Fitting a nanobody to a GyrI-like domain

How does a binder cover a patch of oily side chains while also satisfying the charged and polar groups around it? That is the problem posed by this site on a GyrI-like small molecule binding domain-containing protein from Bhargavaea. The binder is a nanobody, and every structure and outcome here is computed rather than measured.

The target sequence: MKLKTVNKQFRLVGVKGTGAFEEFGTLVPKAAQEVIVRSGGIESVAGKEIAVFEPKKSHDHLEGEFYVGLLVDVPLDKVPLGMTYMEVLGHYATARGTMEDLQGLHAALLKQTMESGFHINREEYIVEVYIPADTGEEVEIYLPILSQNTAG

The starting nanobody: QVQLVESGGGLVQAGGSLRLSCAASGSTVSDLTVGWYRQAPGKQRELVAAIYVNGRTSYADSVKGRFTISRGNAKNTVYLQMNSLSVEDTAVYYCAAEGLNPGATSWAALYDYYWGQGTQVTVSS

Folding the sequences together gives this model.
Amino acid sequence: MKLKTVNKQFRLVGVKGTGAFEEFGTLVPKAAQEVIVRSGGIESVAGKEIAVFEPKKSHDHLEGEFYVGLLVDVPLDKVPLGMTYMEVLGHYATARGTMEDLQGLHAALLKQTMESGFHINREEYIVEVYIPADTGEEVEIYLPILSQNTAG
Amino acid sequence: QVQLVESGGGLVQAGGSLRLSCAASGSTVSDLTVGWYRQAPGKQRELVAAIYVNGRTSYADSVKGRFTISRGNAKNTVYLQMNSLSVEDTAVYYCAAEGLNPGATSWAALYDYYWGQGTQVTVSS
Repeated sequence: MKLKTVNKQFRLVGVKGTGAFEEFGTLVPKAAQEVIVRSGGIESVAGKEIAVFEPKKSHDHLEGEFYVGLLVDVPLDKVPLGMTYMEVLGHYATARGTMEDLQGLHAALLKQTMESGFHINREEYIVEVYIPADTGEEVEIYLPILSQNTAG
Repeated sequence: QVQLVESGGGLVQAGGSLRLSCAASGSTVSDLTVGWYRQAPGKQRELVAAIYVNGRTSYADSVKGRFTISRGNAKNTVYLQMNSLSVEDTAVYYCAAEGLNPGATSWAALYDYYWGQGTQVTVSS
């Protein structure tokens, strides 16, 4: 099974959250409710929601930032109060799966990325795109990576 | 829980050699990206050498041709062979690793970073 990589840009209108990496499973859904309240009138691309996450950068780095919001396909000049327009551009390893096994999907992607010789890019956001589906929500993960291994 | 323990440091005359060892527990060393870092007094910690999960290696320019990083899977240990040492190589050397944390309960904490305690290398002129 070969690692899928892509160069991609994401545009989003989102709400910022912060907190412990261990608490993201609670904090992200709470921020998503705030997005619902604040985002009236903004159309997402195909109903897709998106989150972007500061990566953990060291063992002692226990809290991080994230943004949760709506995927958009054009820049927005005006956004609702309490929300931020963002662009995220990167080189990614990517995988798609179900929300039911989100942790397993991340673990598999990380393992495959390391086995393929890529380094995680700690300076870029990790991206999740949430995709509505008939049988439940699916997710695409975009893990930021450095270009193919150069001498360090 | 992943732990790294360094050994093999000490005092050596210029032109001499040392071999550092980084013994890992709590994870299989071939599943981690492992690096050696050094920090001289008053200086920032710098990456010296790394060995990746796929077996590739990389080196800082200041040590290329003199240092060799390798992996001994039977002993779950990463080594740094240091030859042709000079006073500029005097530092505390740290083993560090990064990879999946088997204890993580959240995917956001799943990729983690581990450090050994450090071992002193002193090169006398």

Residues are numbered sequentially along each chain, without an antibody scheme. The binder's CDR3 loop makes most of the starting contacts, with help from CDR2. Each mutant is built on the running best, initially this nanobody, and its mutations carry forward only if it does better.

What does Ala108Trp/Tyr113Phe do to binding? In CDR3, Ala108 rests against target Phe21 and Phe24, while Tyr113 hydrogen-bonds to the target's Lys56 backbone and touches Lys57, Ser58 and Arg122.

Result: It impairs predicted binding. Trp108 additionally reaches target Phe53, but nearby binder Ser106 loses its hold on target Phe21 and Glu22. Phe113 trades the Lys56 bond for a backbone bond with target His59. The bulky tryptophan may displace the loop, though neither mutation is tested alone.

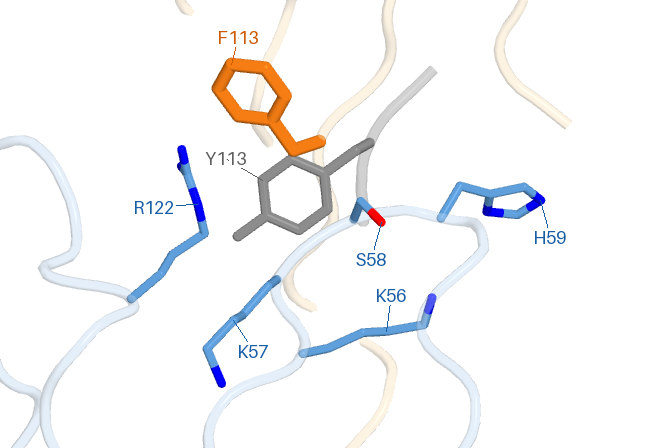
Tyr113Phe beside target Lys56, Lys57, Ser58, His59 and Arg122, with the old side chain gray, the new one orange and target residues blue. Each close-up shows one of several predicted models, with close polar atoms joined by dashes; the text counts only contacts that most of the models share.

Would Arg56Asn/Ala104Gln make the complex more or less stable? Arg56 in CDR2 hydrogen-bonds to the backbone of target Asn149, and the backbone of Ala104 in CDR3 bonds to target Gln103.

Result: Much less stable, by prediction. Gln104 keeps the backbone bond, but Asn56 only grazes target Gln148. Asparagine may be too short to stand in for arginine.

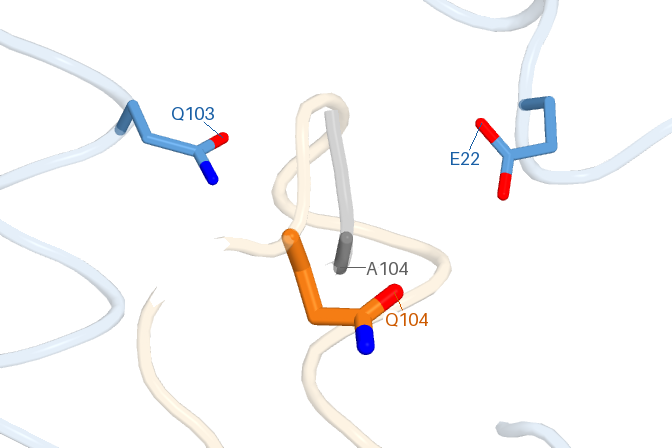
Ala104Gln with target Glu22 and Gln103.

Does Gly99Ser/Asp112Leu damage the interface? Both lie in CDR3, where Gly99 brushes target Met114, and Asp112 forms a salt bridge with target Lys56 and a hydrogen bond with His59.

Result: Yes, predicted binding suffers badly. The binder can no longer be placed reliably, so its new contacts are unknown. Leucine's side chain can make neither of aspartate's polar interactions, a plausible cause, although losing glycine's flexibility could also matter.

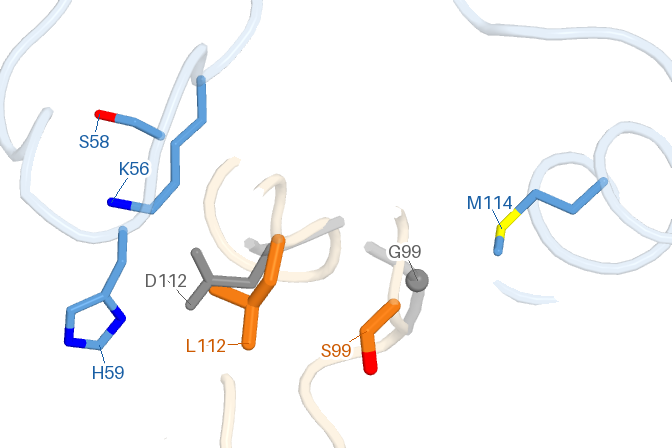
Asp112Leu and Gly99Ser with target Lys56, Ser58, His59 and Met114.

Is Arg56Lys/Asp112Ser an improvement over the running best? It replaces the arginine bonded to target Asn149 and the aspartate that holds target Lys56 and His59.

Result: No, it is a large predicted step backward. Lys56 on the binder finds no lasting partner, and Ser112 only skims the target loop. Keeping a positive charge at one position and polarity at the other appears insufficient, perhaps because both original hydrogen bonds and the salt bridge are gone.

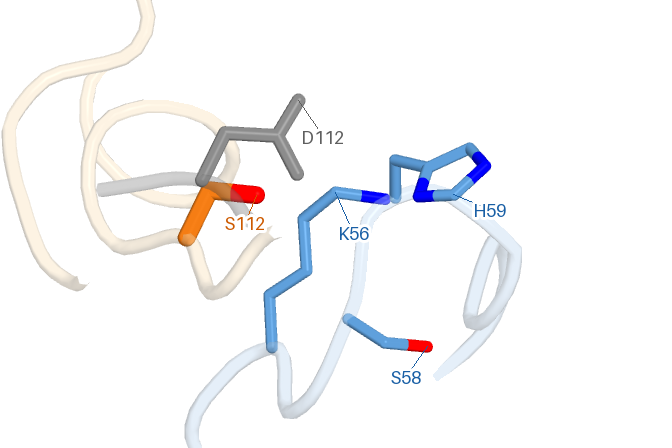
Asp112Ser with target Lys56, Ser58 and His59.

How is binding affected by Gly99Asp/Tyr113Leu? Gly99 sits at the edge of target Met114, while Tyr113 lies along the target's Lys56 to Ser58 stretch and Arg122.

Result: Positively, in the prediction, and this becomes the running best. Asp99 still only brushes Met114. Leu113 touches target Lys57 and Arg122 and makes a backbone bond with His59. The whole binder shifts, bringing its Gln1 to target His59, so the gain may come from a better overall seating.

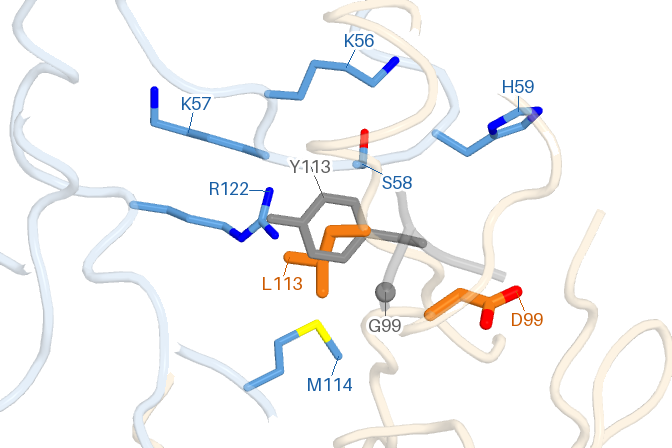
Tyr113Leu and Gly99Asp with target Lys56, Lys57, Ser58, His59, Met114 and Arg122.

What does Thr28Ser/Thr105Ser/Ala109Glu do to binding? Thr28 in CDR1 and Ala109 in CDR3 have no consistent target contact, and Thr105 in CDR3 lightly touches target Gln103 and Ala107.

Result: It enhances predicted binding, and all three mutations are kept. The serines make little or no contact, while Glu109 lies against target Glu22, a pairing that should repel. These contacts do not explain the gain, though binder Ala104 does recover a bond to target Gln103 lost in the earlier shift.

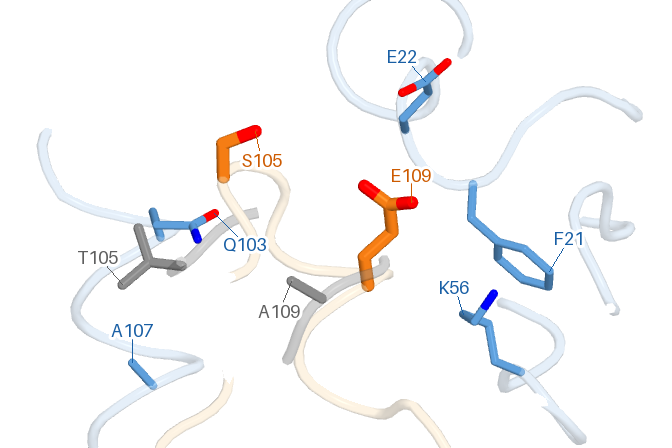
Ala109Glu and Thr105Ser with target Phe21, Glu22, Lys56, Gln103 and Ala107.

Would the complex be more or less stable with Tyr52Phe/Ala104Gly/Trp107Phe? Tyr52 in CDR2 covers target Gly117, Phe118 and His119, and Ala104 bonds to target Gln103. Trp107 in CDR3 nestles among target Phe24, Phe53, Leu102, Gln103, His106 and Ile126.

Result: Less stable, as modelled. Phe52 keeps the same neighbours, but Gly104 lets go. Phe107 picks up target Phe21 while losing Leu102, Gln103 and His106, suggesting that the smaller ring cannot span this pocket.

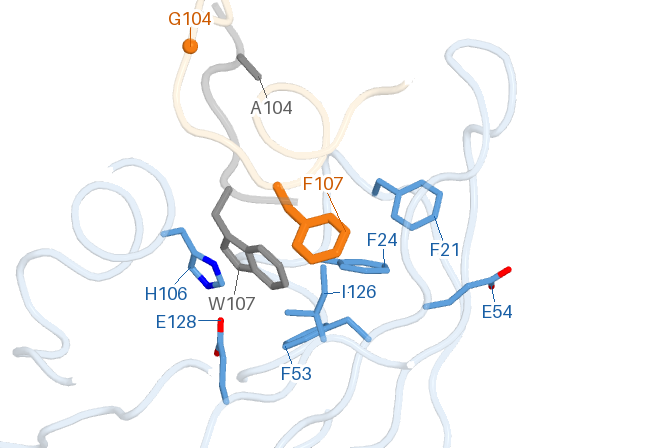
Trp107Phe and Ala104Gly with target Phe21, Phe24, Phe53, Glu54, His106, Ile126 and Glu128.

Does Pro102Thr/Gly103Asp damage the interface? In CDR3, Pro102 leans on target Leu110, and Gly103 has no regular partner.

Result: No, it is predicted to benefit binding, and both mutations join the running best. Thr102 only grazes target Leu110, Asp103 makes no lasting contact, and binder Tyr111 loses a bond to the target's His106 backbone. The contacts offer no explanation, though replacing proline and glycine could change the loop's preferred shape.

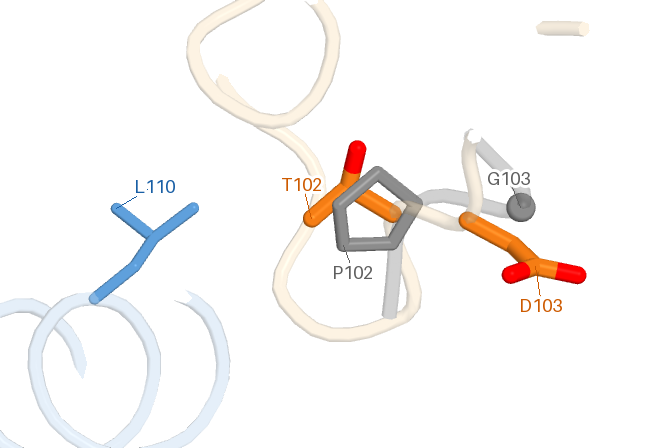
Pro102Thr and Gly103Asp with target Leu110.

Does Val53Leu/Leu113Glu improve on the running best? Val53 in CDR2 touches target Met114, and Leu113 lies against target Lys57 and Arg122.

Result: No, predicted binding falls sharply. Leu53 adds contact with target Glu115, and Glu113 gains a salt bridge with target Arg122 but leaves Lys57. The bridge may not repay the cost of pulling a charge out of water, or the larger leucine may fit poorly at 53.

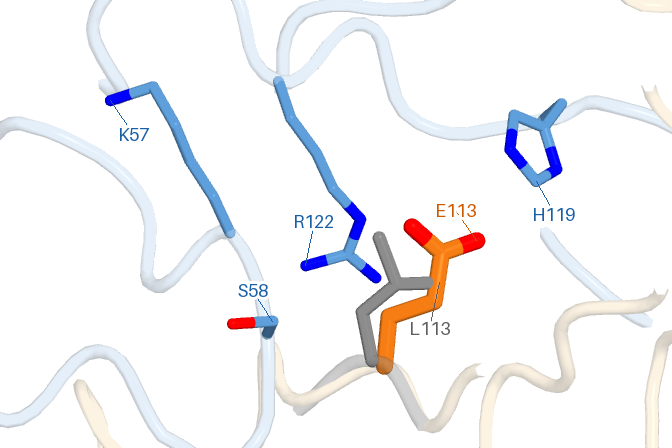
Leu113Glu with target Lys57, Ser58, His119 and Arg122.

How is binding affected by Arg56His/Ala108Gln? Arg56 now bonds to the backbone of target Gly117 and touches Gln148, while Ala108 still faces target Phe21 and Phe24.

Result: Very negatively, according to the prediction. His56 loses both contacts and merely brushes target Glu115. Gln108 stays against the two phenylalanines, where a polar amide is probably ill suited. Either mutation could be responsible.

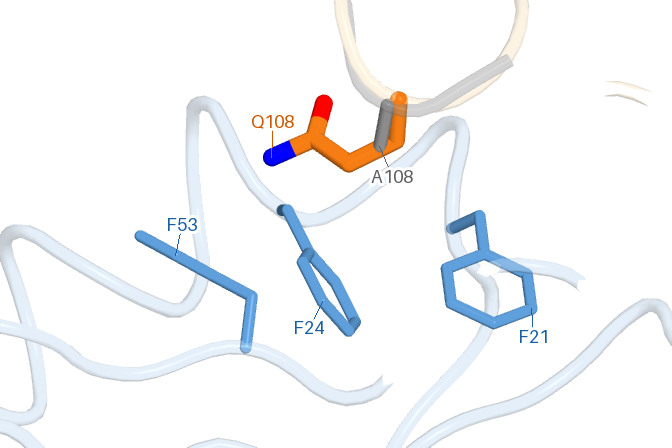
Ala108Gln with target Phe21, Phe24 and Phe53.

What does Tyr52Thr/Leu110Asn do to binding? Tyr52 lies across target Gly117 to His119, and the binder's own Leu110, in CDR3, rests on the target helix at His106 and Ala107.

Result: It greatly impairs predicted binding. Thr52 loses target Phe118, and Asn110 hardly reaches the helix. New hydrogen bonds form elsewhere as others break, and they apparently cannot make up for the lost packing.

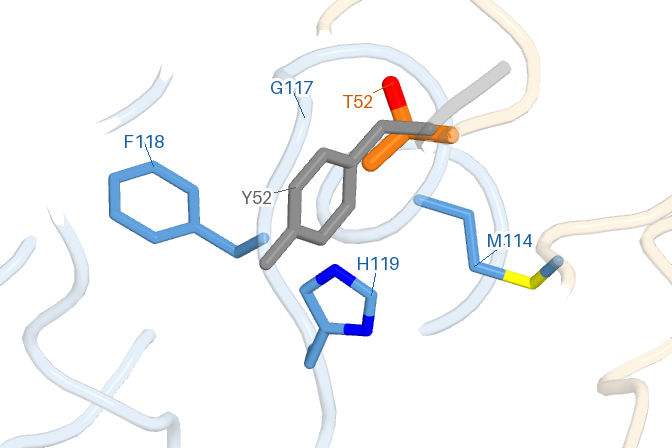
Tyr52Thr with target Met114, Gly117, Phe118 and His119.

Would Val53Asn/Glu98Met/Glu109Lys leave the complex more or less stable? Val53 touches target Met114. Glu98 in CDR3 contacts target Met114 and Ile120 and forms a salt bridge with Arg122, while Glu109 sits beside target Glu22.

Result: Far less stable, as computed. Asn53 leaves Met114, Met98 touches target Leu110, Met114 and Arg122 without a salt bridge, and Lys109 never pairs with Glu22. Any relief from charge repulsion seems outweighed by these losses.

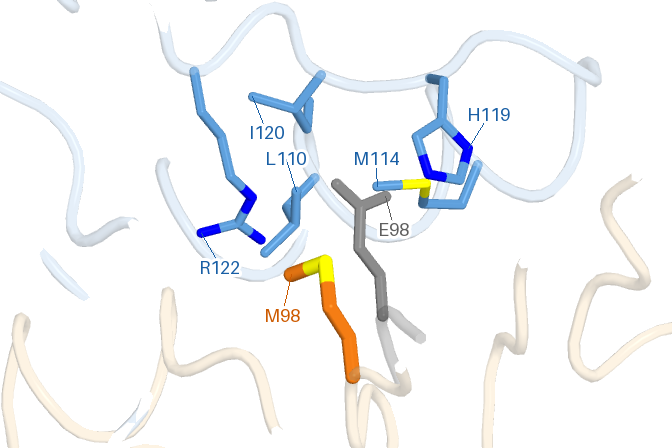
Glu98Met with target Leu110, Met114, His119, Ile120 and Arg122.

Does Arg56Leu/Ser106Gly/Trp107Arg damage the interface? Arg56 bonds to target Gly117, Ser106 in CDR3 touches target Glu22, and Trp107 fills the pocket lined by target Phe24, Phe53 and Ile126.

Result: Yes, binding is expected to suffer severely, and no dependable model of the complex emerges. Putting a charge into that largely oily pocket is a likely culprit, although the other two mutations may contribute.

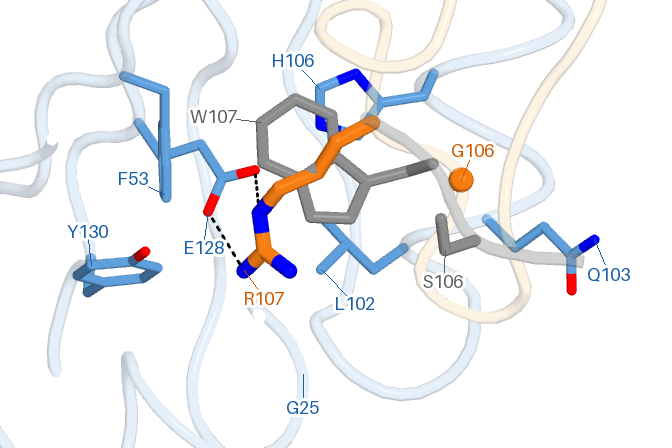
Trp107Arg and Ser106Gly with target Gly25, Phe53, Leu102, Gln103, His106, Glu128 and Tyr130.

Is Asn54Tyr/Leu110Val an improvement over the running best? Asn54 in CDR2 skims target Glu115, Ser116 and Gly117, and binder Leu110 sits on target His106 and Ala107.

Result: No, it is a major predicted setback. Val110 keeps both partners and Tyr54 settles against target Glu115, but binder Val53 and Arg56 lose their contacts. The new ring may be disturbing its CDR2 neighbours.

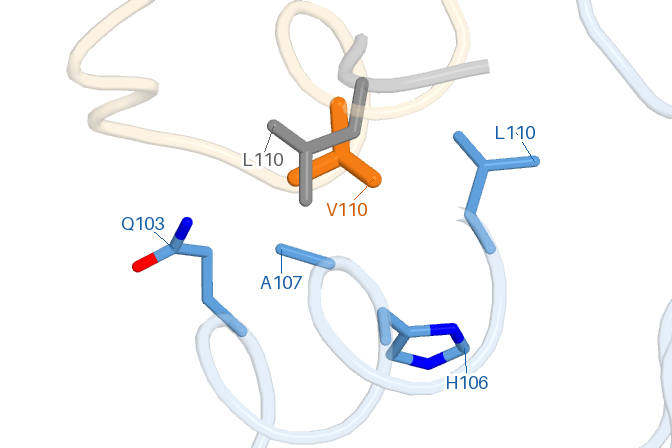
Leu110Val with target Gln103, His106, Ala107 and Leu110.

How does binding respond to Asn54Tyr/Tyr59Met? Both CDR2 residues make only glancing contact, Asn54 around target Glu115 and Tyr59 at target Ala151.

Result: Very negatively, in the model. Tyr54 hydrogen-bonds to target Glu115, Met59 has no stable contact, and binder Arg56 moves its bond from target Gly117 to Ser116. Both mutants carrying Tyr54 lose the Gly117 bond and fare badly, which casts suspicion on the tyrosine without isolating it.

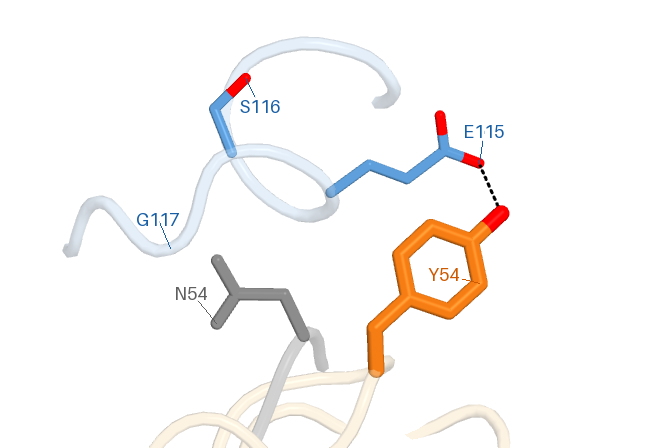
Asn54Tyr with target Glu115, Ser116 and Gly117.

What does Ala108Glu/Asp112Glu do to binding? Ala108 meets target Phe21 and Phe24, while Asp112 now touches target Lys56 and hydrogen-bonds to His59 and, through its own backbone, Arg122.

Result: It strongly impairs predicted binding. Glu108 places a charge against the two aromatic rings, which is probably costly. The longer Glu112 keeps its His59 bonds but loses the one to Arg122, and binder Gln1 comes away from target His59.

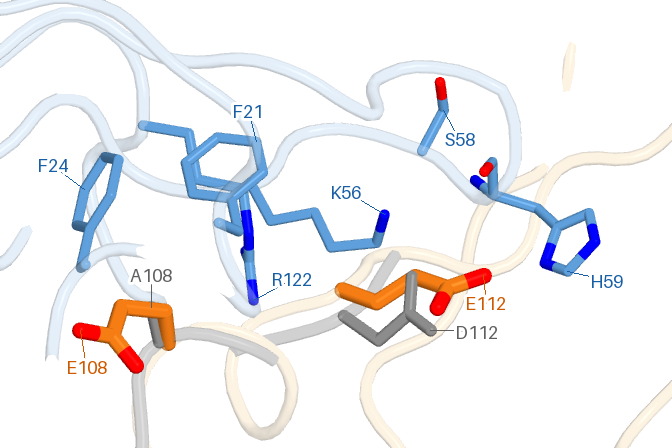
Asp112Glu and Ala108Glu with target Phe21, Phe24, Lys56, Ser58, His59 and Arg122.

The best design overall is Thr28Ser/Gly99Asp/Pro102Thr/Gly103Asp/Thr105Ser/Ala109Glu/Tyr113Leu. It is predicted to bind far better than the starting nanobody, with a confidently modelled interface.

Its sequence: QVQLVESGGGLVQAGGSLRLSCAASGSSVSDLTVGWYRQAPGKQRELVAAIYVNGRTSYADSVKGRFTISRGNAKNTVYLQMNSLSVEDTAVYYCAAEDLNTDASSWAELYDLYWGQGTQVTVSS

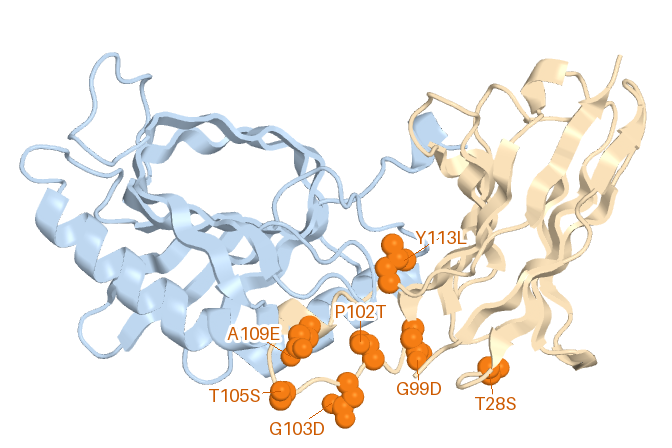
The final complex, with the target pale blue, the binder pale orange and side chains that differ from the start as orange spheres.

The predictions favor a hydrophobic core in CDR3: tryptophan at 107 for the pocket around target Phe53, a small alanine at 108 against target Phe21 and Phe24, and binder Leu110 and Tyr111 along the helix bearing target His106. Around that core, they favor aspartate at 112 for target Lys56 and His59, glutamate at 98 for target Arg122, and leucine at 113. In CDR2, they favor an aromatic ring at 52, valine at 53 and arginine at 56.

Because the mutations come in groups, these preferences are inferences. The predicted gains mostly involve lightly contacting positions and leave the core side chains in place. The changes to avoid are those that accompany predicted losses: bulk at 54 or 108, polar groups in place of hydrophobic contacts, and replacement of binder Arg56, Trp107 or Asp112, even with a close chemical relative.